# Side-chain replacements in a nanobody against a STAS/SEC14 domain protein

A largely helical protein surface that mixes charged and nonpolar side chains poses a chemical problem: a binder must cover the nonpolar groups without burying charges that lack a partner. The target here, a STAS/SEC14 domain-containing protein from Sphingomonas, presented such a surface to a nanobody. All structures and binding effects described were predicted by computation, and none was measured.

Target sequence: MHKLINHNQERIIEVQLTGLCSMEEFRIFTDELRAAIASFPPGDQQPATLYDFTDATIQTQEVVAAMKALAEHPAMIHRRVAMYTEGVLARRQALRISENRENMRVFKSRVEAIEWLKTV

Starting nanobody: QVQLQESGGGLVQAGGSLRLSCAASGSTSSIKIMGWYRQAPGKQRELVAHSTRAGSTIYADSVKGRFTISRDNAKNTVYLQMNSLKPEDTAVYYCNAIEFLGLFDYIQYWGQGTQVTVSS

In silico complex, binder last:
């Protein structure tokens, strides 16, 4: 299950993932993410994304590959993305998703993730 | 071409409720996202809520838990139930629809707006 929240003033899209994501759910999430990005007025930078993986389970290899492919898409590659999780296995999946991205990082806490998103 | 018609705005006391409606007409088969923005005097227009055809939703953090978006795909109509209204919710509310032309190319359609005024 997933939920998106727009932080209009900070220009941050918060994504909360709970449990296991199916490929159909991922496709719906992709439409939602595109809509959230489109909702922001033009600016110097595209809105950032904050992923909350606190209550997410380990995802399938197919979903991880799909998230990685989305993160590496030319239209997405300049967006700043922060992910946070306390779980060791979830952290390994997040690191794999972000491994080819300069503007994408994994944190242990929400505070650290938000602080990093605000520094640029 | 898509045309959007809002209804349901008005004056209400703080703590009260209003329900907005927006009907889309014209070439509506390509509309993926419908939703609501608002603009208060002297401020930028901001997202309030979006809904996909699949029924997933995005809310601004300032309205989460108070406002509910719903969609009737058969009628090409989106609704916004606004509860626990506050004076800071005072704005012109605009219906919005999004048609995606490619992965990140889109057309947005806008209604004329309906005034919502919340008195203390």
């Amino acid at each position: 299950m997933h939920k998106l929240i727009n932080h209009n003033q900070e220009r941050i899209i918060e994504v909360q993932l709970t449990g296991l994501c199916s490929m159909e759910e991922f496709r719906i999430f992709t439409d939602e993410l595109r809509a959230a990005i489109a909702s922001f007025p033009p600016g110097d930078q595209q809105p950032a994304t904050l992923y909350d993986f606190t209550d997410a389970t380990i995802q399938t290899q197919e979903v991880v590959a799909a998230m990685k492919a989305l993160a590496e898409h030319p239209a997405m590659i300049h967006r700043r993305v922060a992910m946070y999780t306390e779980g060791v296995l979830a952290r390994r999946q997040a690191l794999r998703i972000s491994e080819n991205r300069e503007n994408m990082r994994v944190f242990k806490s929400r505070v650290e993730a938000i602080e990093w998103l605000k520094t640029v | 071409q898509v045309q959007l018609q809002e209804s349901g705005g008005g004056l209400v006391q703080a703590g009260g409720s209003l329900r907005l409606s927006c009907a889309a007409s014209g070439s509506t088969s390509s509309i993926k996202i419908m939703g609501w923005y608002r603009q208060a005097p002297g401020k930028q227009r901001e997202l309030v809520a979006h809904s996909t055809r699949a029924g997933s939703t995005i809310y601004a953090d300032s309205v989460k838990g108070r406002f509910t978006i719903s969609r009737d795909n058969a009628k090409n109509t989106v609704y916004l139930q606004m509860n626990s209204l506050k004076p800071e919710d005072t704005a012109v509310y605009y219906c919005n629809a999004i048609e995606f032309l490619g992965l990140f190319d889109y057309i947005q359609y806008w209604g004329q707006g309906t005034q919502v005024t919340v008195s203390s």

Residues are numbered sequentially along each chain, not by an antibody scheme. Each mutant was made from, and compared with, the best design so far, called the template.

## The binding loops along the target helix

Ile33Glu/Leu103Lys/Gln108Phe altered CDR1 and CDR3 of the binder. Ile33 rested on target Ala35, Leu103 lay against target Arg34 and His73 with a backbone hydrogen bond to the arginine, and Gln108 grazed target Ala38. The replacements made the predicted interaction far weaker. No reliable binding pose emerged, so the loss could not be traced to particular contacts.

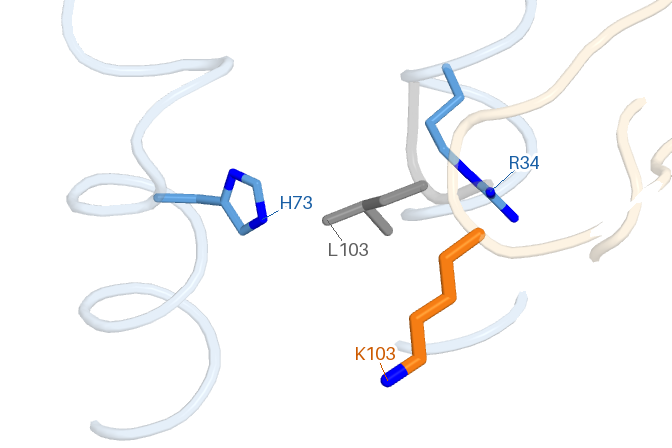
Leu103Lys is overlaid on the template pose, with the old side chain in gray, the new one in orange, and target Arg34 and His73 in blue. These views use one predicted model apiece and draw its polar contacts as dashes; the discussion ignores those that don't recur across predictions.

Phe100Gln/Leu103Asp/Tyr106Ile changed Leu103 and two CDR3 aromatics: Phe100, which covered target Arg34 and Ala35, and Tyr106, which covered target Ala38. Predicted affinity was lowered. Asp103 kept only the backbone hydrogen bond, while Gln100 and Ile106 made marginal contact, suggesting that lost nonpolar packing was responsible.

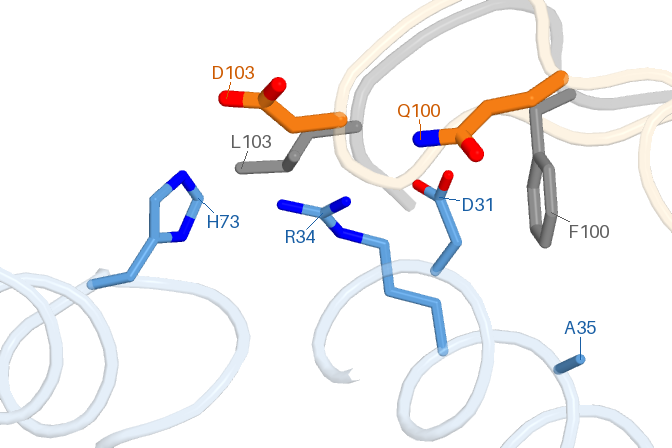
Leu103Asp and Phe100Gln are shown with target Asp31, Arg34, Ala35 and His73.

Ser56Leu/Phe100Glu replaced the Phe100 ring and a CDR2 serine that was hydrogen-bonded to target Glu32. Once both were introduced, the nanobody became a much weaker binder in the model and could not be placed with confidence. Losing either the hydrogen bond or the ring may have contributed.

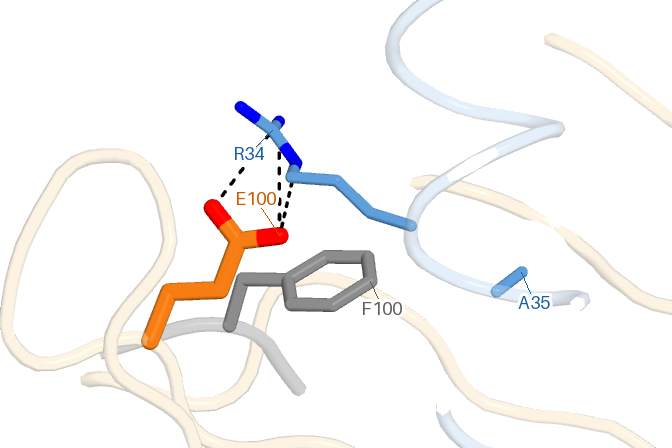
Phe100Glu is shown beside target Arg34 and Ala35.

Ile33Lys/Ile58Val/Phe100Glu altered two binder residues over target Ala35, along with CDR2 Ile58, which touched target Leu4 and Glu32. The template was predicted to remain the better binder by far. The mutant had no dependable pose, possibly because charged groups were poorly suited to covering the alanine.

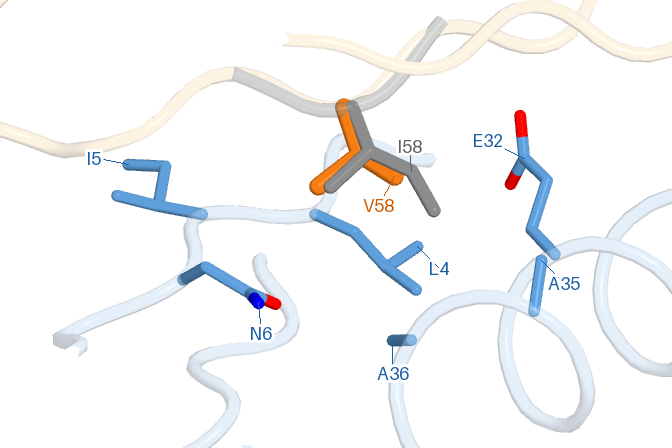
Ile58Val is overlaid on the template pose near target Leu4, Asn6 and Glu32.

Lys32Gln/Ser56Val/Tyr106Ile involved all three loops, replacing Lys32, which formed a salt bridge with target Asp31, and the residues contacting target Glu32 and Ala38. The computed interaction was much weaker. Without a credible pose, the three effects could not be separated, and the starting design remained the template.

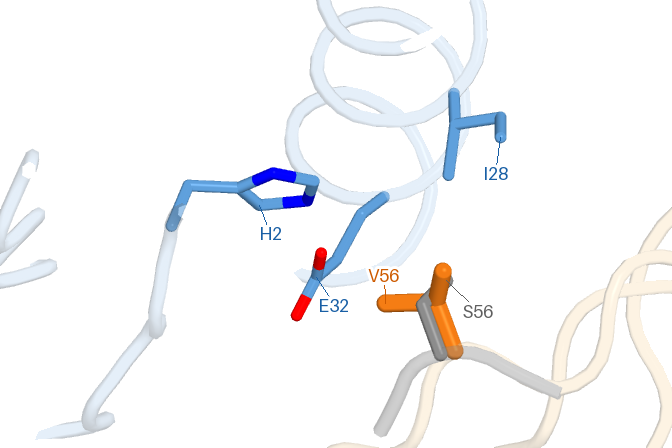
Ser56Val is shown with target His2, Ile28 and Glu32.

## CDR3 and CDR1 around target Arg34, Ala35 and Ala38

Gln108Lys replaced the CDR3 glutamine that only brushed target Ala38. Predicted affinity was raised, and the mutant became the template. Lys108 packed against that alanine and hydrogen-bonded to its backbone. The longer side chain probably let its amino group reach a carbonyl near the helix's C-terminal end, where positive charge is generally favorable.

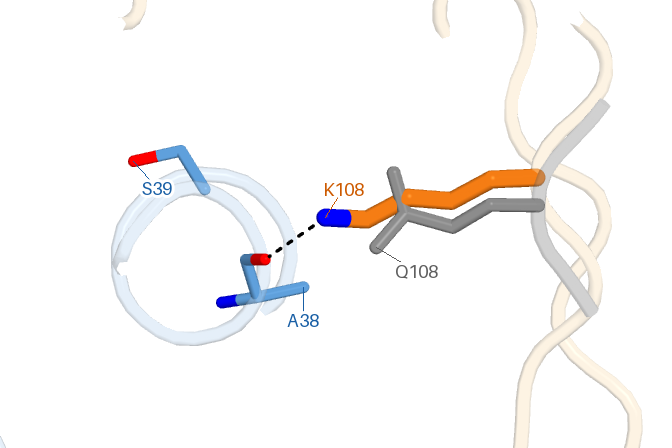
Gln108Lys is shown beside target Ala38 and Ser39.

Ser30Gly/Lys32Leu/Phe104Leu combined CDR1 and CDR3 replacements. Ser30 had no stable contact, Lys32 paired with target Asp31 but lay near target Arg27 and Arg34, and Phe104 sat against target Arg34, Ile37, Ala75 and Met76. The nanobody became a tighter predicted binder, and all three replacements were carried forward.

Leu32 packed against target Asp31, and Leu104 kept the partners of the phenylalanine. Binder Leu103 gained contact with target Leu70 and Met76, while the framework lost packing on target Ser39 and Pro41 and a hydrogen bond to target Asn8. Relief of charge repulsion and a closer CDR3 fit were both plausible reasons.

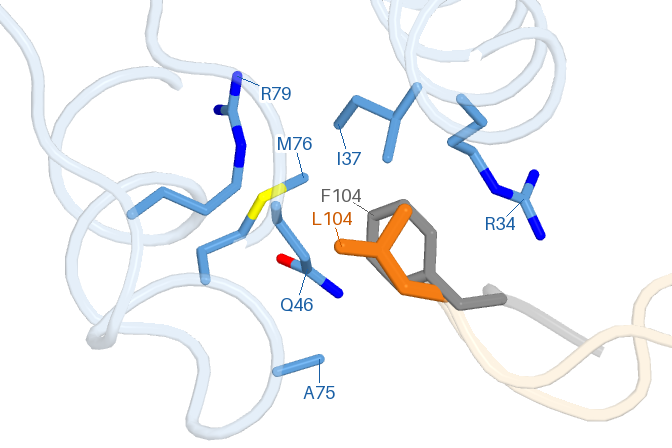
Phe104Leu is shown among target Arg34, Ile37, Ala75 and Met76.

Ile33Leu exchanged the CDR1 residue over target Ala35 for its isomer. The template was expected to be the better binder. Leu33 still touched the alanine, so the contacts did not explain the loss, although the shifted branch point may have fitted less well.

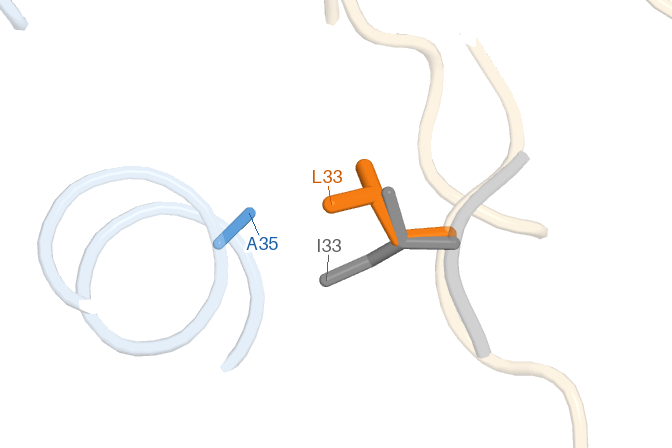
Ile33Leu is shown against target Ala35.

Leu104Val shortened the binder side chain lying among target Arg34, Ile37, Ala75 and Met76. This made the modelled interaction far weaker. Val104 retained only Met76, and was presumably too short to span a patch that both leucine and phenylalanine had covered.

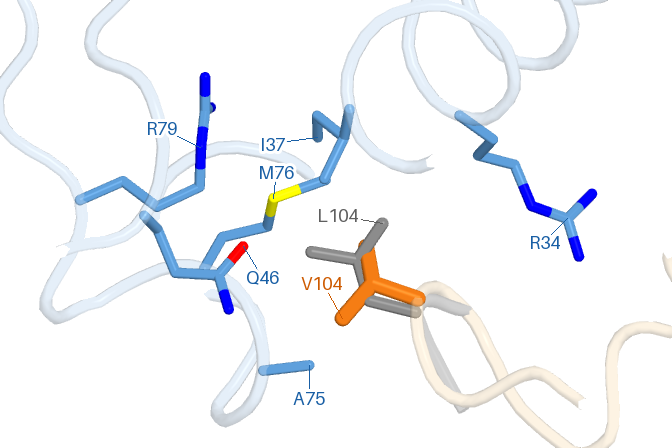
Leu104Val is shown with target Arg34, Ile37, Ala75 and Met76.

Phe100Glu/Leu104Tyr/Tyr106Val changed the same leucine and the CDR3 rings resting on target Arg34 and Ala38. Computed affinity was greatly lowered, and no pose was well defined. Removing two rings while bringing a hydroxyl to a mostly nonpolar patch may have unseated the loop.

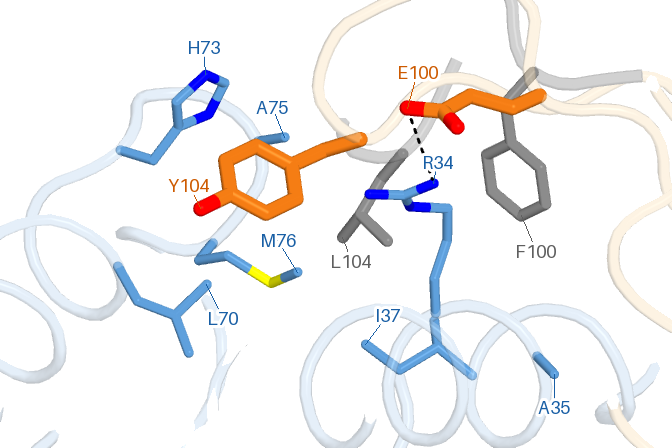
Leu104Tyr and Phe100Glu are shown with target Arg34, Ile37, His73 and Met76.

Ile33Phe put an aromatic ring in place of the isoleucine on target Ala35. With it, the nanobody became a much weaker predicted binder. Phe33 reached target Asp31 as well as Ala35, but binder Thr52 lost its packing on target Glu32. The bulky ring may have pushed neighboring CDR2 away from the helix.

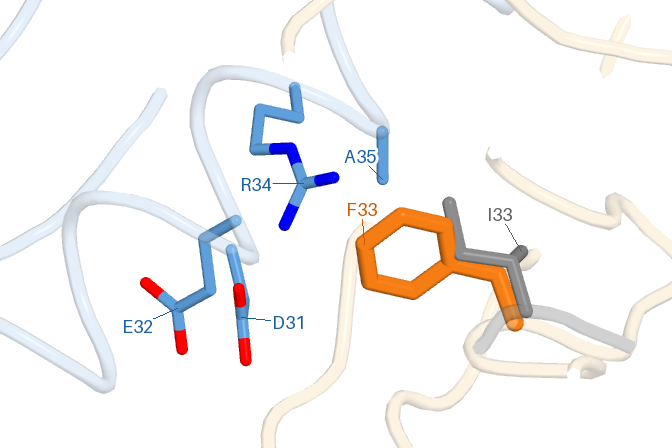
Ile33Phe is shown with target Asp31, Glu32, Arg34 and Ala35.

## CDR2 at the target strand and CDR1 on the helix

Ile58Leu/Leu101Arg altered CDR2 Ile58, which by then only skimmed target Asn6, and CDR3 Leu101, which had no persistent contact. The mutant was predicted to outperform the template and took its place. Leu58 lightly touched target Leu4 and Asn6, and Arg101 found no steady partner, leaving the gain unexplained by contacts.

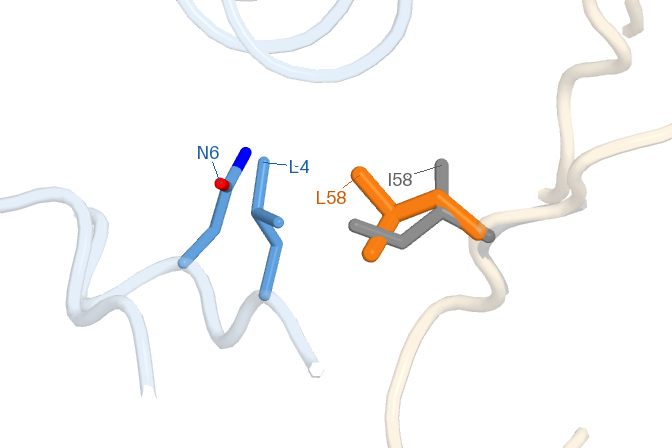
Ile58Leu is shown beside target Leu4 and Asn6.

Leu32Lys restored the original CDR1 residue where leucine lay against target Asp31. The reversion made the predicted interaction weaker. Lys32 sat near target Arg34 without recovering its salt bridge, which suggested that a neutral side chain suited this position by avoiding repulsion.

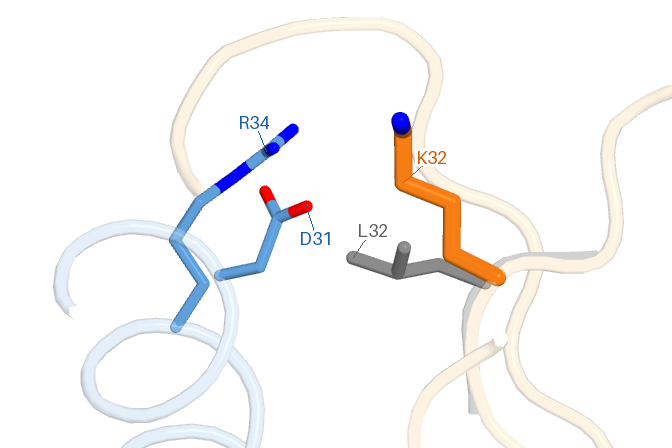
Leu32Lys is shown with target Asp31 and Arg34.

Ile33Val/Leu58Phe trimmed the binder residue on target Ala35 and enlarged the one grazing target Leu4 and Asn6. Modelled affinity was raised, and both replacements entered the template. Val33 kept the alanine contact, Phe58 packed against target Asn6, and binder Leu32 gained contact with target Arg34. Valine may have let CDR1 settle closer while the ring reached the strand, but neither replacement was tested alone.

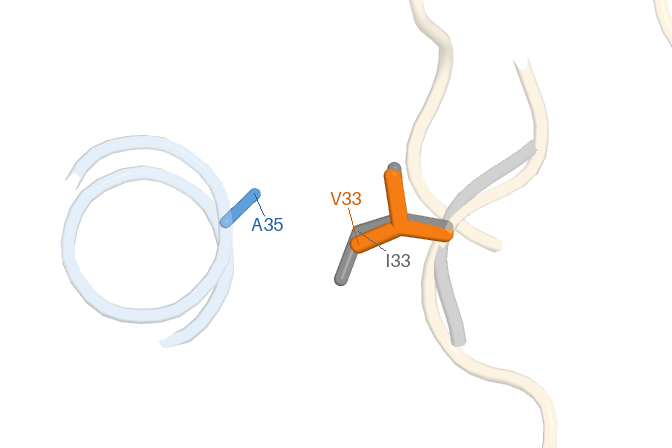
Ile33Val is shown against target Ala35.

## The helix face from target Ile28 to Ala38

Ile98Tyr/Lys108Met changed two CDR3 partners of target Ala38: Ile98 packed against it, and Lys108 bonded to its backbone. The nanobody became a far weaker binder in the prediction. Tyr98 preserved the packing, whereas Met108 made no lasting contact. Loss of the hydrogen bond was a likely cause, consistent with Gln108Lys, though the larger tyrosine could also have contributed.

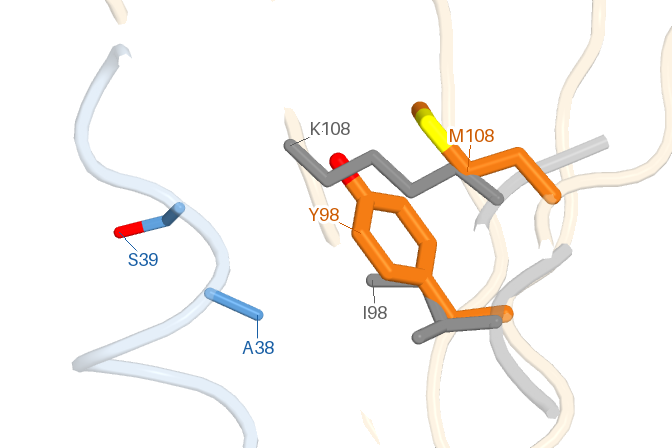
Ile98Tyr and Lys108Met are shown with target Ala38 and Ser39.

Thr52Gly/Phe100Val reduced CDR2 Thr52, in slight contact with target Asp31, Glu32 and Ala35, and Phe100, which lay on target Arg34. The template was computed to be much the better binder. The mutant's placement was uncertain; valine may have covered the arginine poorly, or glycine may have loosened CDR2.

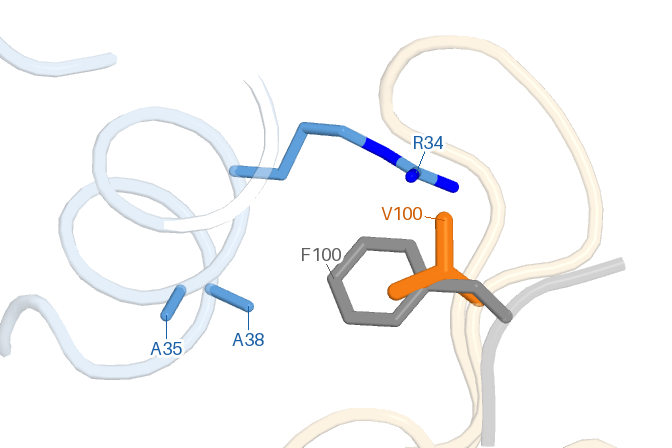
Phe100Val is overlaid on the template pose near target Arg34, Ala35 and Ala38.

Ala54Tyr enlarged a CDR2 residue that just reached target Ile28. It made the predicted interaction weaker, even though Tyr54 packed against target Ile28 and Asp31. The added contacts did not account for this, but partial burial of the aspartate's charge was a possible cost.

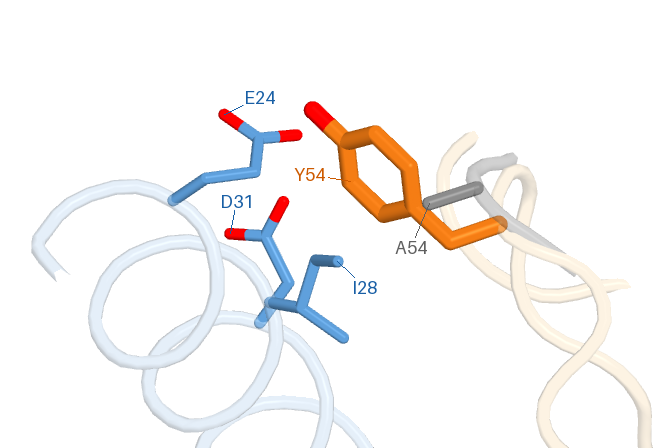
Ala54Tyr is shown with target Glu24, Ile28 and Asp31.

Val33Trp/Phe100Lys/Lys108Phe replaced the binder residues contacting target Ala35, Arg34 and the Ala38 backbone, respectively. Expected affinity was sharply lowered, and no trustworthy pose was found. Crowding by tryptophan, repulsion between lysine and the arginine, and loss of a hydrogen bond donor were all possible causes.

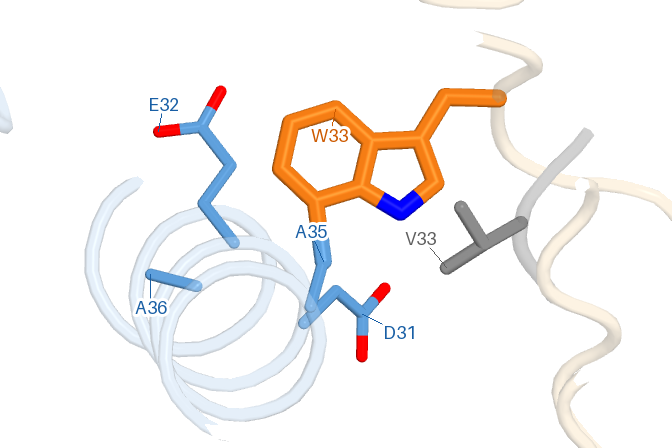
Val33Trp is shown with target Asp31, Glu32, Ala35 and Ala36.

## The interface as a whole

The best design was the template produced by Ile33Val/Leu58Phe. It differed from the start by Ser30Gly/Lys32Leu/Ile33Val/Ile58Phe/Leu101Arg/Phe104Leu/Gln108Lys and was predicted to bind far better, with a confidently modelled interface.

Final nanobody: QVQLQESGGGLVQAGGSLRLSCAASGSTSGILVMGWYRQAPGKQRELVAHSTRAGSTFYADSVKGRFTISRDNAKNTVYLQMNSLKPEDTAVYYCNAIEFRGLLDYIKYWGQGTQVTVSS

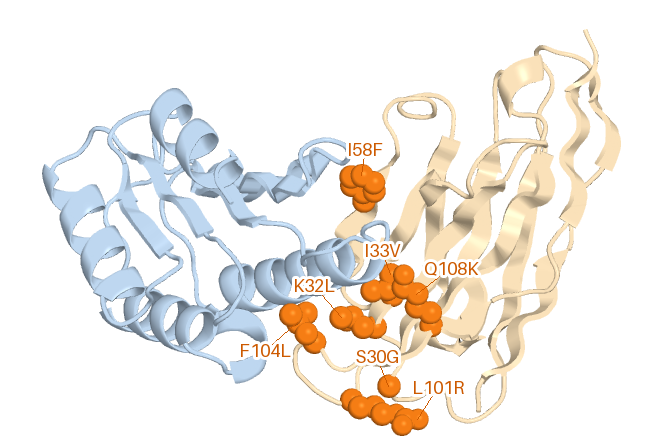
The final complex is shown with the target in pale blue, the binder in pale orange, and side chains that differ from the start as orange spheres.

The predictions favored nonpolar coverage of target Arg34 and the adjoining patch of Ile37, Leu70, Ala75 and Met76. Binder Leu103 and Leu104 covered this area, Phe100 and a neutral Leu32 also lay against the arginine, and Gly102 and Leu103 held it through backbone hydrogen bonds. Every mutant lacking Phe100 fared worse, although each carried other replacements too.

Over target Ala35, the models preferred a compact, beta-branched valine or isoleucine at binder position 33. At target Ala38, they favored a lysine at 108 that could bond to the backbone, alongside packing by Ile98 and Tyr106. In CDR2, the best design kept Ser56 bonded to target Glu32 and placed Phe58 on target Asn6, though neither contribution was isolated.

On the binder, the predictions argued against lysine at 32, leucine or an aromatic ring at 33, tyrosine at 54, and a side chain as short as valine at 104. Along the target helix, they appeared to reward close fit more than added bulk.